The target is the bacterial enzyme 3-deoxy-manno-octulosonate-8-phosphatase.

Target sequence: MIKLIVLDVDGTLTDGKLYVTNLGDEMKAFNVKDGLGITQAISQGKEIAIITGKTSQIVTKRCQELGIKEIHQGIKNKIATLDLILEKYSISYDNVAYMGDDLIDLAVMKKCKLAGAPKDSVEEILNISDFISTKNGGDGAVREFIEYILKKENLWNNVVNHFVPTEQ

Starting binder sequence: KPTIDDFLAVQDAVLDVVKKPKLTLKEMVDYYYAASDYLYDNFVNDDDDDDDTEIAQDYKDDFDNNFLDAYAALKRREARQ

Modelled complex:
């Protein structure tokens, strides 16, 4: 059973493009379908964690909006970070699904029970992934990964039924 | 209002504690979350967008990675035992 879903940001939750100005302002674009997928995974008892090498208040605010509590930015050692998270929740790599798109994720993804990749991931990531999305990063790949996990665990019908009124 | 010097004092105290060999892995994790949340809430989480917020975030990133280095070293030492 997957208990923790770990997501990279750039190239996974986003399209991997950098939008910066001469004054150092930046922009990031997130997909709203990914957002609903994340909030519904949380409602089904999954923990969500972000582990990314870059630091951005934009990411912090987005994570807070979605109810993501494990926000790990500026990270140089993704394995050490994930090991620390696993210790906190008393879970193992057998409980982890991880979606990433580039080489910095390769070593940690190989340790996880379920490795997922956006369609536009680098070849080395695609080759080790158990799940390859039909969508690119930032374009619904995370949503598709979450649906795959919840469907395999027979939890997706709960999500759909939440949005269907049952009153009399 | 806390300053960057206050941040560095907290960081030094926490990193000194976690380098000592009395902590278990679980205790180190508990210290990490307590210290990381404290530093974020008091020095980084600011509705005003200013240069001090960016400087505090850079110090927070260094703290996180220094802590993770200590944690990884402890895990390696315990794996050899």
């Amino acid at each position: 059973m997957i208990k923790l879903i770990v997501l990279d940001v750039d190239g996974t939750l986003t399209d991997g493009k950098l939008y910066v100005t001469n004054l150092g302002d930046e922009m990031k674009a997130f997909n709203v379908k990914d957002g609903l997928g994340i909030t519904q995974a949380i409602s089904q008892g999954k923990e969500i964690a972000i582990i990314t090498g870059k630091t951005s208040q934009i990411v912090t605010k987005r994570c807070q909006e979605l109810g993501i509590k494990e926000i790990h930015q500026g990270i140089k050692n993704k394995i050490a970070t994930l090991d620390l998270i696993l210790e906190k929740y008393s879970i193992s790599y057998d409980n982890v699904a991880y979606m990433g798109d580039d080489l910095i994720d390769l070593a940690v993804m190989k340790k996880c029970k379920l490795a997922g990749a956006p369609k536009d991931s680098v070849e080395e990531i695609l080759n080790i992934s158990d799940f390859i999305s039909t969508k690119n990063g930032g374009d619904g790949a995370v949503r598709e990964f979450i649906e795959y996990i919840l469907k395999k665990e027979n939890l997706w019908n709960n999500v759909v039924n939440h949005f269907v009124p049952t009153e009399q | 209002k806390p300053t960057i010097d206050d941040f560095l004092a907290v960081q030094d105290a926490v990193l000194d504690v976690v380098k000592k060999p009395k902590l278990t892995l679980k205790e180190m994790v508990d210290y990490y979350y307590a210290a990381s949340d404290y530093l974020y809430d008091n020095f980084v989480n600011d509705d005003d967008d200013d240069d001090d917020t960016e400087i505090a975030q850079d110090y927070k990133d260094d703290f996180d990675n220094n802590f993770l280095d200590a944690y990884a070293a402890l895990k390696r030492r315990e794996a050899r035992q």

The structures and binding outcomes described here are computed predictions, with no experimental measurements behind them.

## Trial 1

With the starting design as the baseline, K1R+D46S+Y71F raises predicted affinity. Binder positions 1 and 46 lie in loops and do not engage the target. Phe71, on helix 3, gives up tyrosine's hydrogen bond to the backbone of target Asp83 but still rests against Asp83 and Leu84. Binder Leu25 gains contact with target Glu87, while binder Lys75 loses its salt bridge to Asp83. No single mutation can be credited, and all three enter the incumbent, the best design so far.

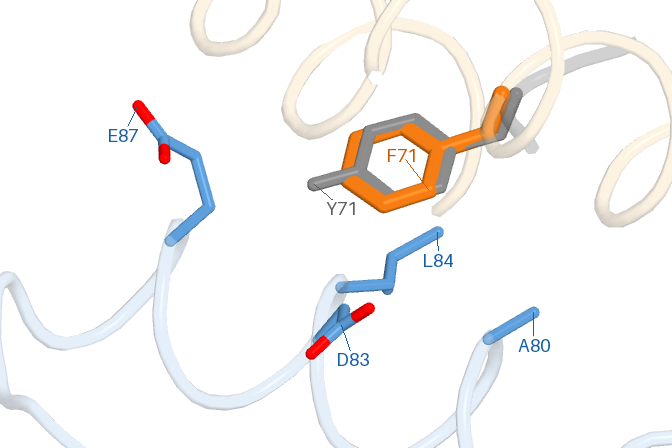
Y71F near target Asp83 and Leu84, with the old side chain gray, the new one orange and target residues blue. Dashes in these pictures mark polar contacts in a single prediction; a bond that most other predictions lack is treated as absent in the text.

## Trial 2

If we introduce Y40H+L68F+A72I, we see looser predicted binding. Binder Leu68 nestles against target Ala80, Thr81 and Leu84, whereas the larger Phe68 trades Ala80 for Ile75, possibly a poorer fit. His40 loses tyrosine's faint contact with the target, and Ile72 reaches target Ala80 and Asp83 without rescuing the variant. The incumbent stays.

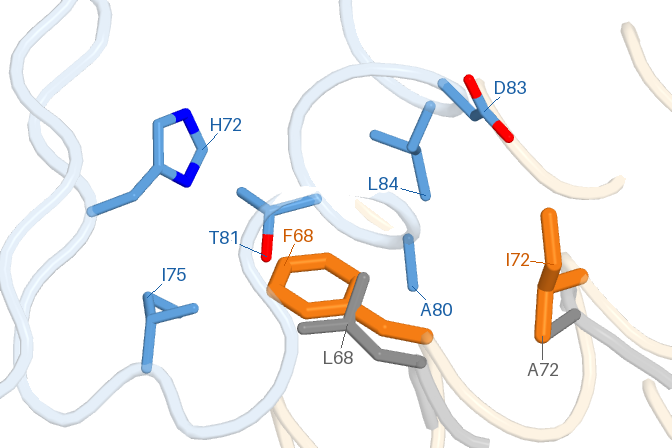
L68F+A72I beside target Ile75, Ala80, Thr81, Asp83 and Leu84.

## Trial 3

Compared with the incumbent, the binder carrying L25R+Y33V+Y40K shows a large loss of predicted affinity. Tyr33, on binder helix 2, hydrogen-bonds to target Glu70 and lies against His72, Leu84 and Lys88. The short Val33 reaches none of them, which probably outweighs the new salt bridge from Arg25 to target Glu87. Lys40 finds no partner.

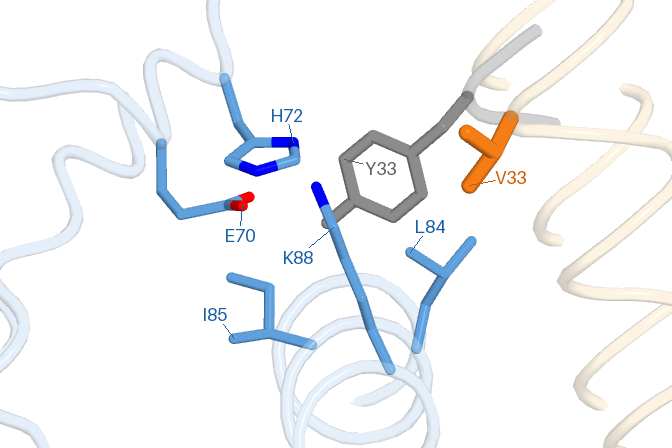
Y33V with target Glu70, His72, Leu84 and Lys88.

## Trial 4

After K26R+D61N+F71Y, predicted affinity is about the same, so the incumbent stays. Arg26 moves a hydrogen bond from the backbone of target Lys88 to that of Glu87. Asn61 keeps the bond to target Thr55, which apparently needs no negative charge. Tyr71 touches the same residues as phenylalanine, suggesting that the ring matters more than the hydroxyl.

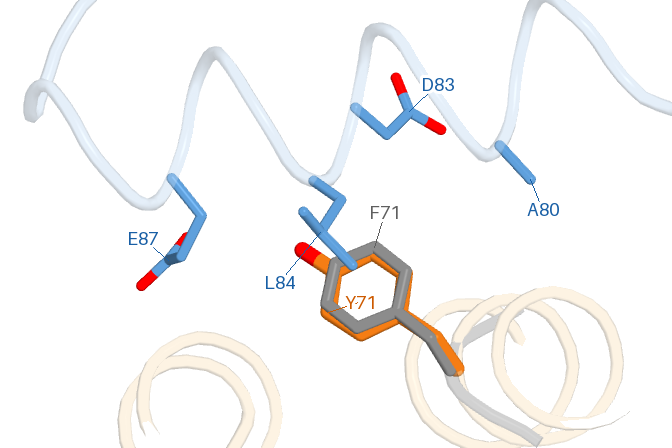
F71Y next to target Asp83 and Leu84.

## Trial 5

Swapping in V29A+Y33F+K75A is predicted to leave a much weaker binder. Phe33 keeps an aromatic ring at the interface but has no hydroxyl to bond with target Glu70. Ala29 loses valine's contacts with target Leu84 and Lys88, and Ala75 falls short of target Asp83. Each mutation removes an interaction, so all may share in the loss.

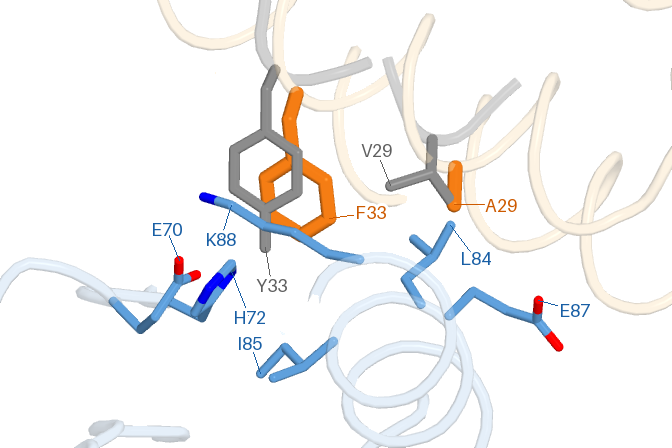
Y33F+V29A facing target Glu70, Leu84, Glu87 and Lys88.

## Trial 6

For L25F+Q57F+L68Y, the predicted binding outlook is strongly negative. The variant cannot be placed reliably on the target, so its contacts are unknown. Aromatic rings replace side chains that met target Glu87, Thr55 and the patch around Thr81, making crowding a possible cause.

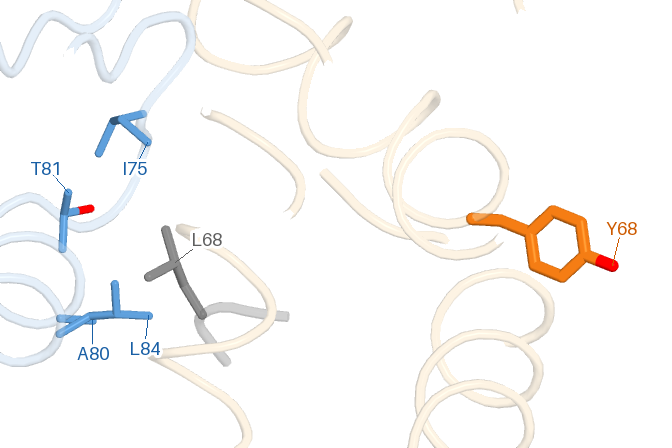
L68Y laid onto the earlier design's pose, near target Ala80, Thr81 and Leu84.

## Trial 7

Relative to the incumbent, K26E+Y40F+K75L sharply lowers predicted affinity, and no dependable binding pose emerges. Binder Lys26 had bonded to the backbone of target Lys88, and binder Lys75 had touched Asp83. Removing positive charges and adding a glutamate near target Asp83 and Glu87 may be unfavorable, though Phe40 cannot be ruled out.

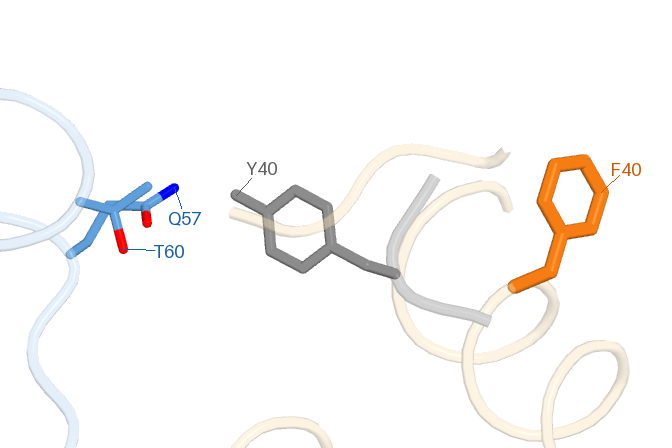
Y40F laid onto the earlier design's pose, near target Gln57 and Thr60.

## Trial 8

With Y40N+N65K+A72I, we see far looser predicted binding. Asn65, on binder helix 3, hydrogen-bonds to the backbone of target loop residues Gly74 and Lys76, a job well suited to a short amide. Lys65 loses this grip. Binder Asp61 also lets go of target Thr55, and Leu68 of Thr81 and Leu84, suggesting that Asn65 helps seat the helix. Asn40 is out of contact, and Ile72 meets only target Ala80.

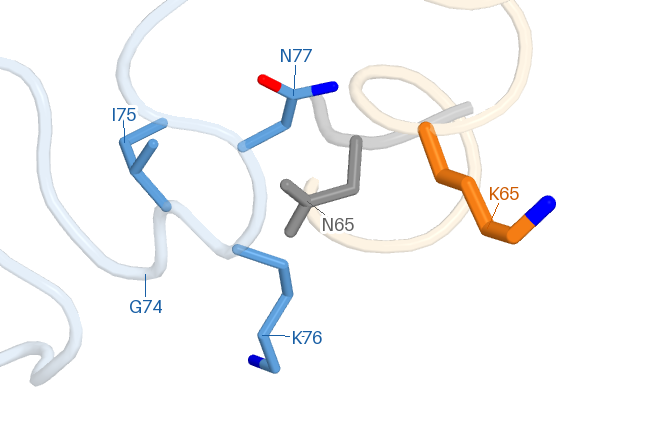
N65K beside the target loop from Gly74 to Asn77.

## Trial 9

Against the incumbent, the binder carrying Q57L+D61S+F71N shows a steep drop in predicted affinity. Binder Leu57 spreads over target Thr55, Ser56, Gln57 and Gln73, and Ser61 bonds to the backbone of target Gly74 instead of Thr55. Further along helix 3, however, Asn71 leaves the target, as does Lys75, and Leu68 loses target Thr81. The new contacts seem not to compensate for this loosened end.

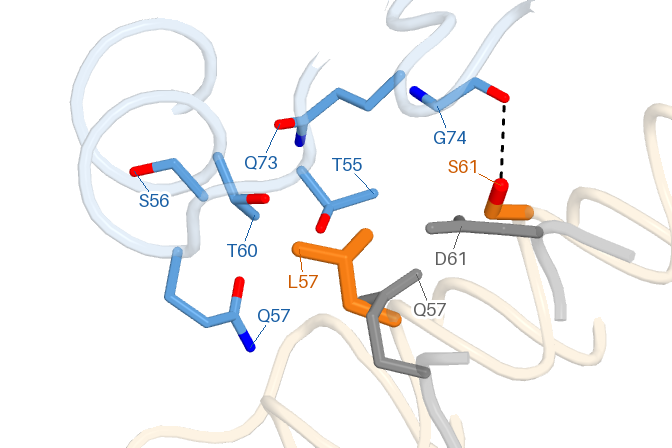
Q57L+D61S near target Thr55, Ser56, Gln57, Gln73 and Gly74.

## Trial 10

After L25A+K26R+L68Y, predicted affinity is lower. Ala25 still touches target Glu87, and Arg26 bonds to the backbone of Glu87 and Lys88. Tyr68 gains a hydrogen bond to target His72 but, like phenylalanine, exchanges Ala80 for Ile75. Binder Tyr33 loses His72, so the added ring may be disturbing a neighbor.

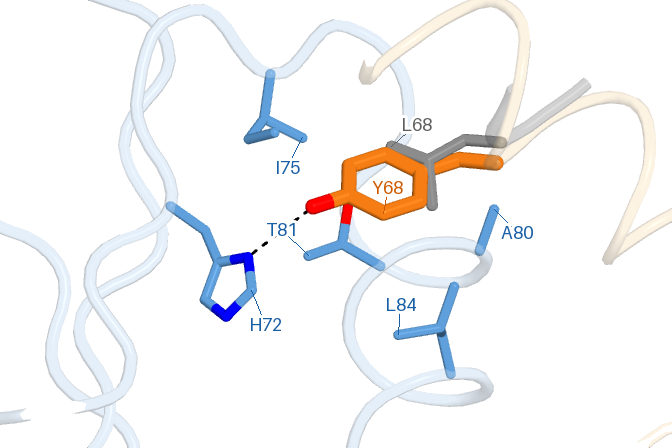
L68Y among target His72, Ile75, Ala80, Thr81 and Leu84.

## Trial 11

Swapping in Y32F+Y40D+L68F leaves a weaker binder in the prediction. Phe32 preserves the contact with target Leu84, and Asp40 makes none. Phe68 again shifts from target Ala80 to Ile75, while binder Tyr33 loses target His72. The repetition suggests that leucine suits position 68 better than a ring, although the mutation is not tested alone.

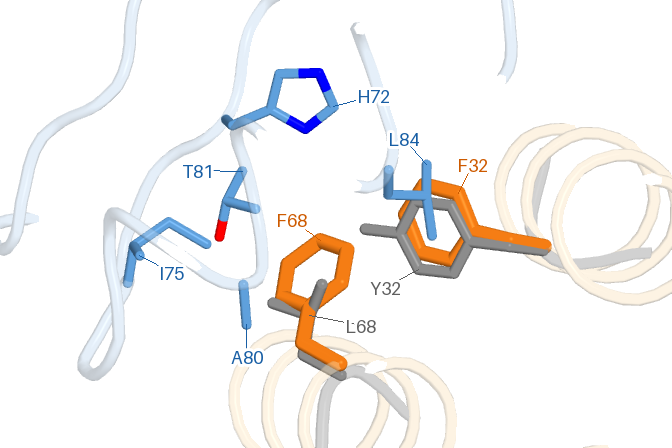
L68F+Y32F near target Ile75, Thr81 and Leu84.

## Trial 12

The predicted binding outlook for K26R+F71L+A72I is very unfavorable. Arg26 bonds to target Ser90 and the backbone of Glu87 and Lys88, and Ile72 touches target Ala80. Leu71 keeps target Leu84 but loses Asp83. Since Arg26 also appears in a neutral variant, the missing ring at 71 or the added bulk at 72 is the likelier cause.

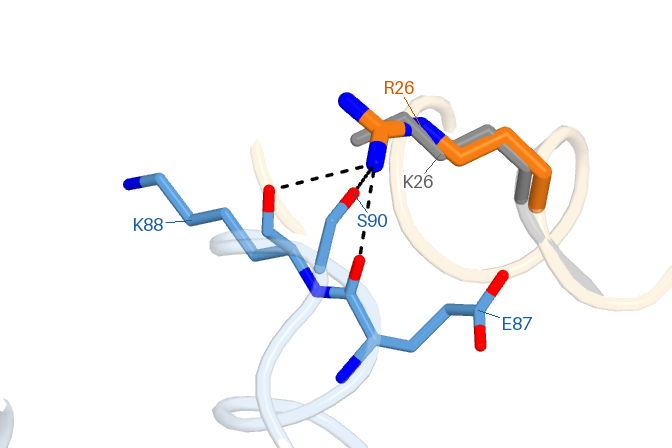
K26R beside target Glu87, Lys88 and Ser90.

## Trial 13

Measured against the incumbent's prediction, Y31L+A35S+D61E raises computed affinity. Positions 31 and 35, on binder helix 2, have no lasting contact with the target before or after. The longer Glu61 rests against target Gly74 in place of aspartate's hydrogen bond to Thr55. That exchange does not clearly explain the gain. All three mutations join the incumbent.

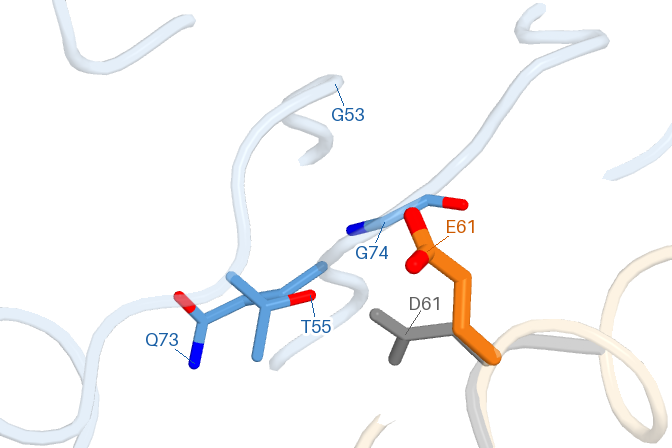
D61E near target Thr55 and Gly74.

## Trial 14

If we introduce D12N+P21K+D48E, we see tighter predicted binding. None of these residues, in binder helix 1 and the loops, engages the target. Elsewhere, binder Tyr40 settles against target Thr60, and binder Asn45 hydrogen-bonds to target Gln64. The effect is presumably indirect, perhaps through the binder's shape or charge. This variant becomes the incumbent.

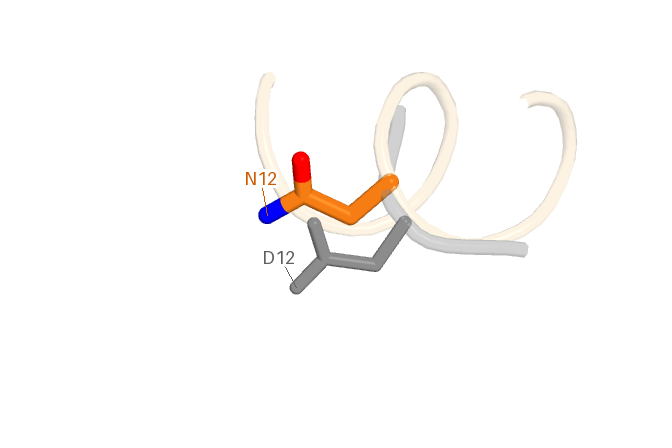
D12N, with no target residue close enough to be drawn.

## Trial 15

In comparison to the incumbent, the binder carrying L8K+N45L+D64V shows a large predicted loss of affinity, and its position on the target is uncertain. Leu45 cannot make asparagine's hydrogen bond to target Gln64. Binder positions 8 and 64 were not in contact, but changing their polarity could disturb the fold.

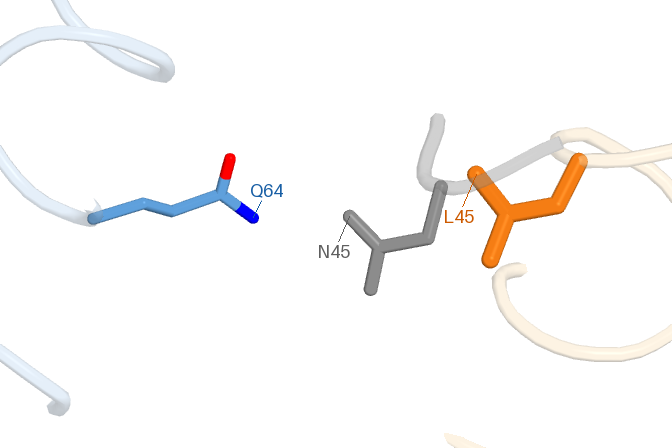
N45L laid onto the earlier design's pose, near target Gln64.

## Trial 16

After L25W+E61M+F71W, predicted affinity is much lower. In the incumbent, Glu61 both touches target Gly74 and hydrogen-bonds to Thr55; Met61 keeps only Gly74. Trp25 stays on target Glu87, while Trp71 leaves Asp83 for Ala80 and Glu87. Binder Leu68 loses target Leu84, and binder Tyr40 and Asn45 disengage, suggesting that the extra bulk shifts the binder.

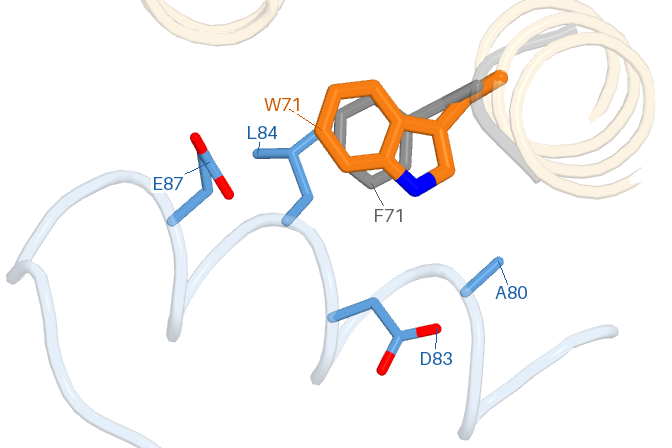
F71W among target Ala80, Asp83, Leu84 and Glu87.

## Trial 17

Swapping in L25A+Q57L+E61L is predicted to give a weaker binder. Ala25 retains target Glu87. Both leucines touch the target, but binder position 57 loses its hydrogen bond to the target's own Gln57, and position 61 loses its bond to target Thr55. This polar patch appears to reward hydrogen bonding over nonpolar contact alone.

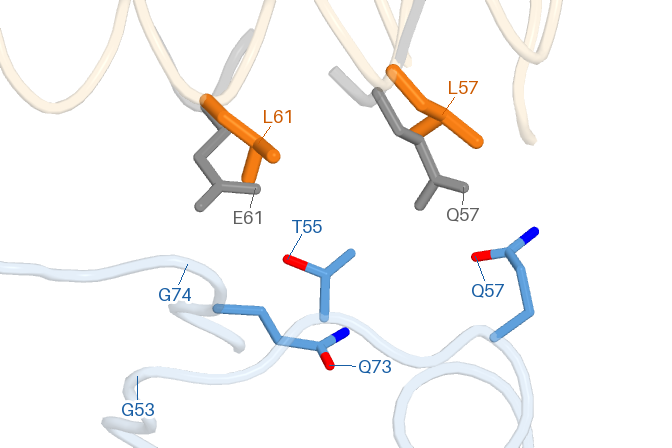
E61L+Q57L near target Thr55, Gln57 and Gly74.

## Trial 18

For L25R+K26N+L68M, the predicted binding outlook is very poor, with no trustworthy pose to inspect. Flexible methionine may fit target Ala80, Thr81 and Leu84 less well than branched leucine, but the mutations near target Glu87 could equally be responsible.

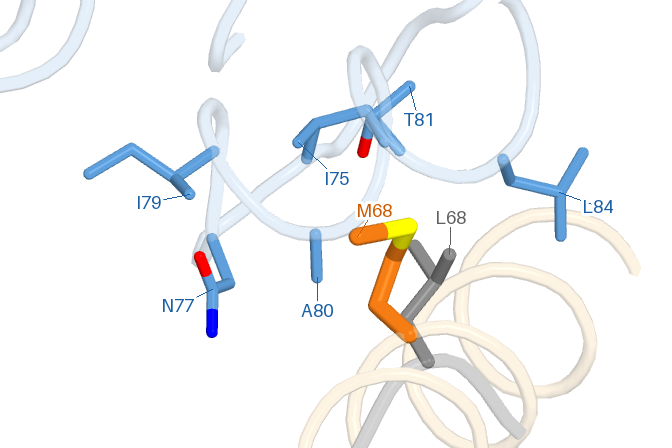
L68M laid onto the earlier design's pose, near target Ala80, Thr81 and Leu84.

## The final design

The best design comes from trial 14 and carries K1R+D12N+P21K+Y31L+A35S+D46S+D48E+D61E+Y71F. It is predicted to bind far better than the starting design, with a confidently modelled interface.

Final binder sequence: RPTIDDFLAVQNAVLDVVKKKKLTLKEMVDLYYASSDYLYDNFVNSDEDDDDTEIAQDYKEDFDNNFLDAFAALKRREARQ

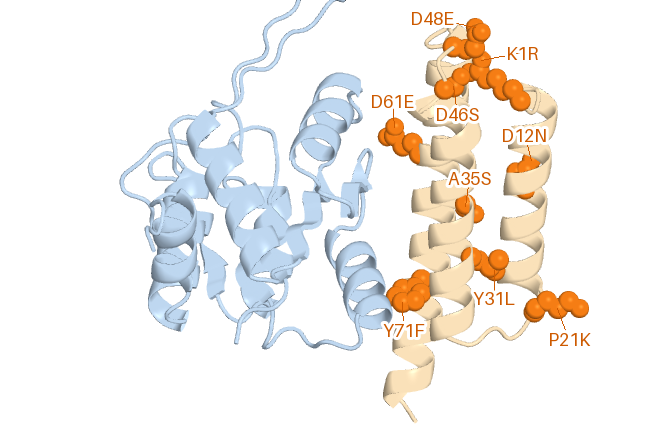
The final complex, with the target pale blue, the binder pale orange and side chains that differ from the start as orange spheres.

The predictions favor a binder whose helices 2 and 3 cover the target surface around Leu84. On the binder, that means Val29, an aromatic residue at 32, leucine at 68, phenylalanine or tyrosine at 71, and Tyr33 with its hydroxyl directed at target Glu70. Binder Leu25 and Lys75 border this patch at target Glu87 and Asp83.

Beyond it, the predictions favor polar side chains: Asn65 for the backbone of target Gly74 and Lys76, Glu61 for Thr55, Gln57 for the target's Gln57, and Asn45 for Gln64, with Tyr40 resting on Thr60.

They disfavor shrinking position 33, rings at 68, isoleucine at 72, much smaller or larger residues at 71, and nonpolar replacements for the hydrogen-bonding residues. Because mutations always come in groups, these preferences remain inferences. Extra contacts alone do not ensure better predicted binding, and positions away from the interface are also worth exploring.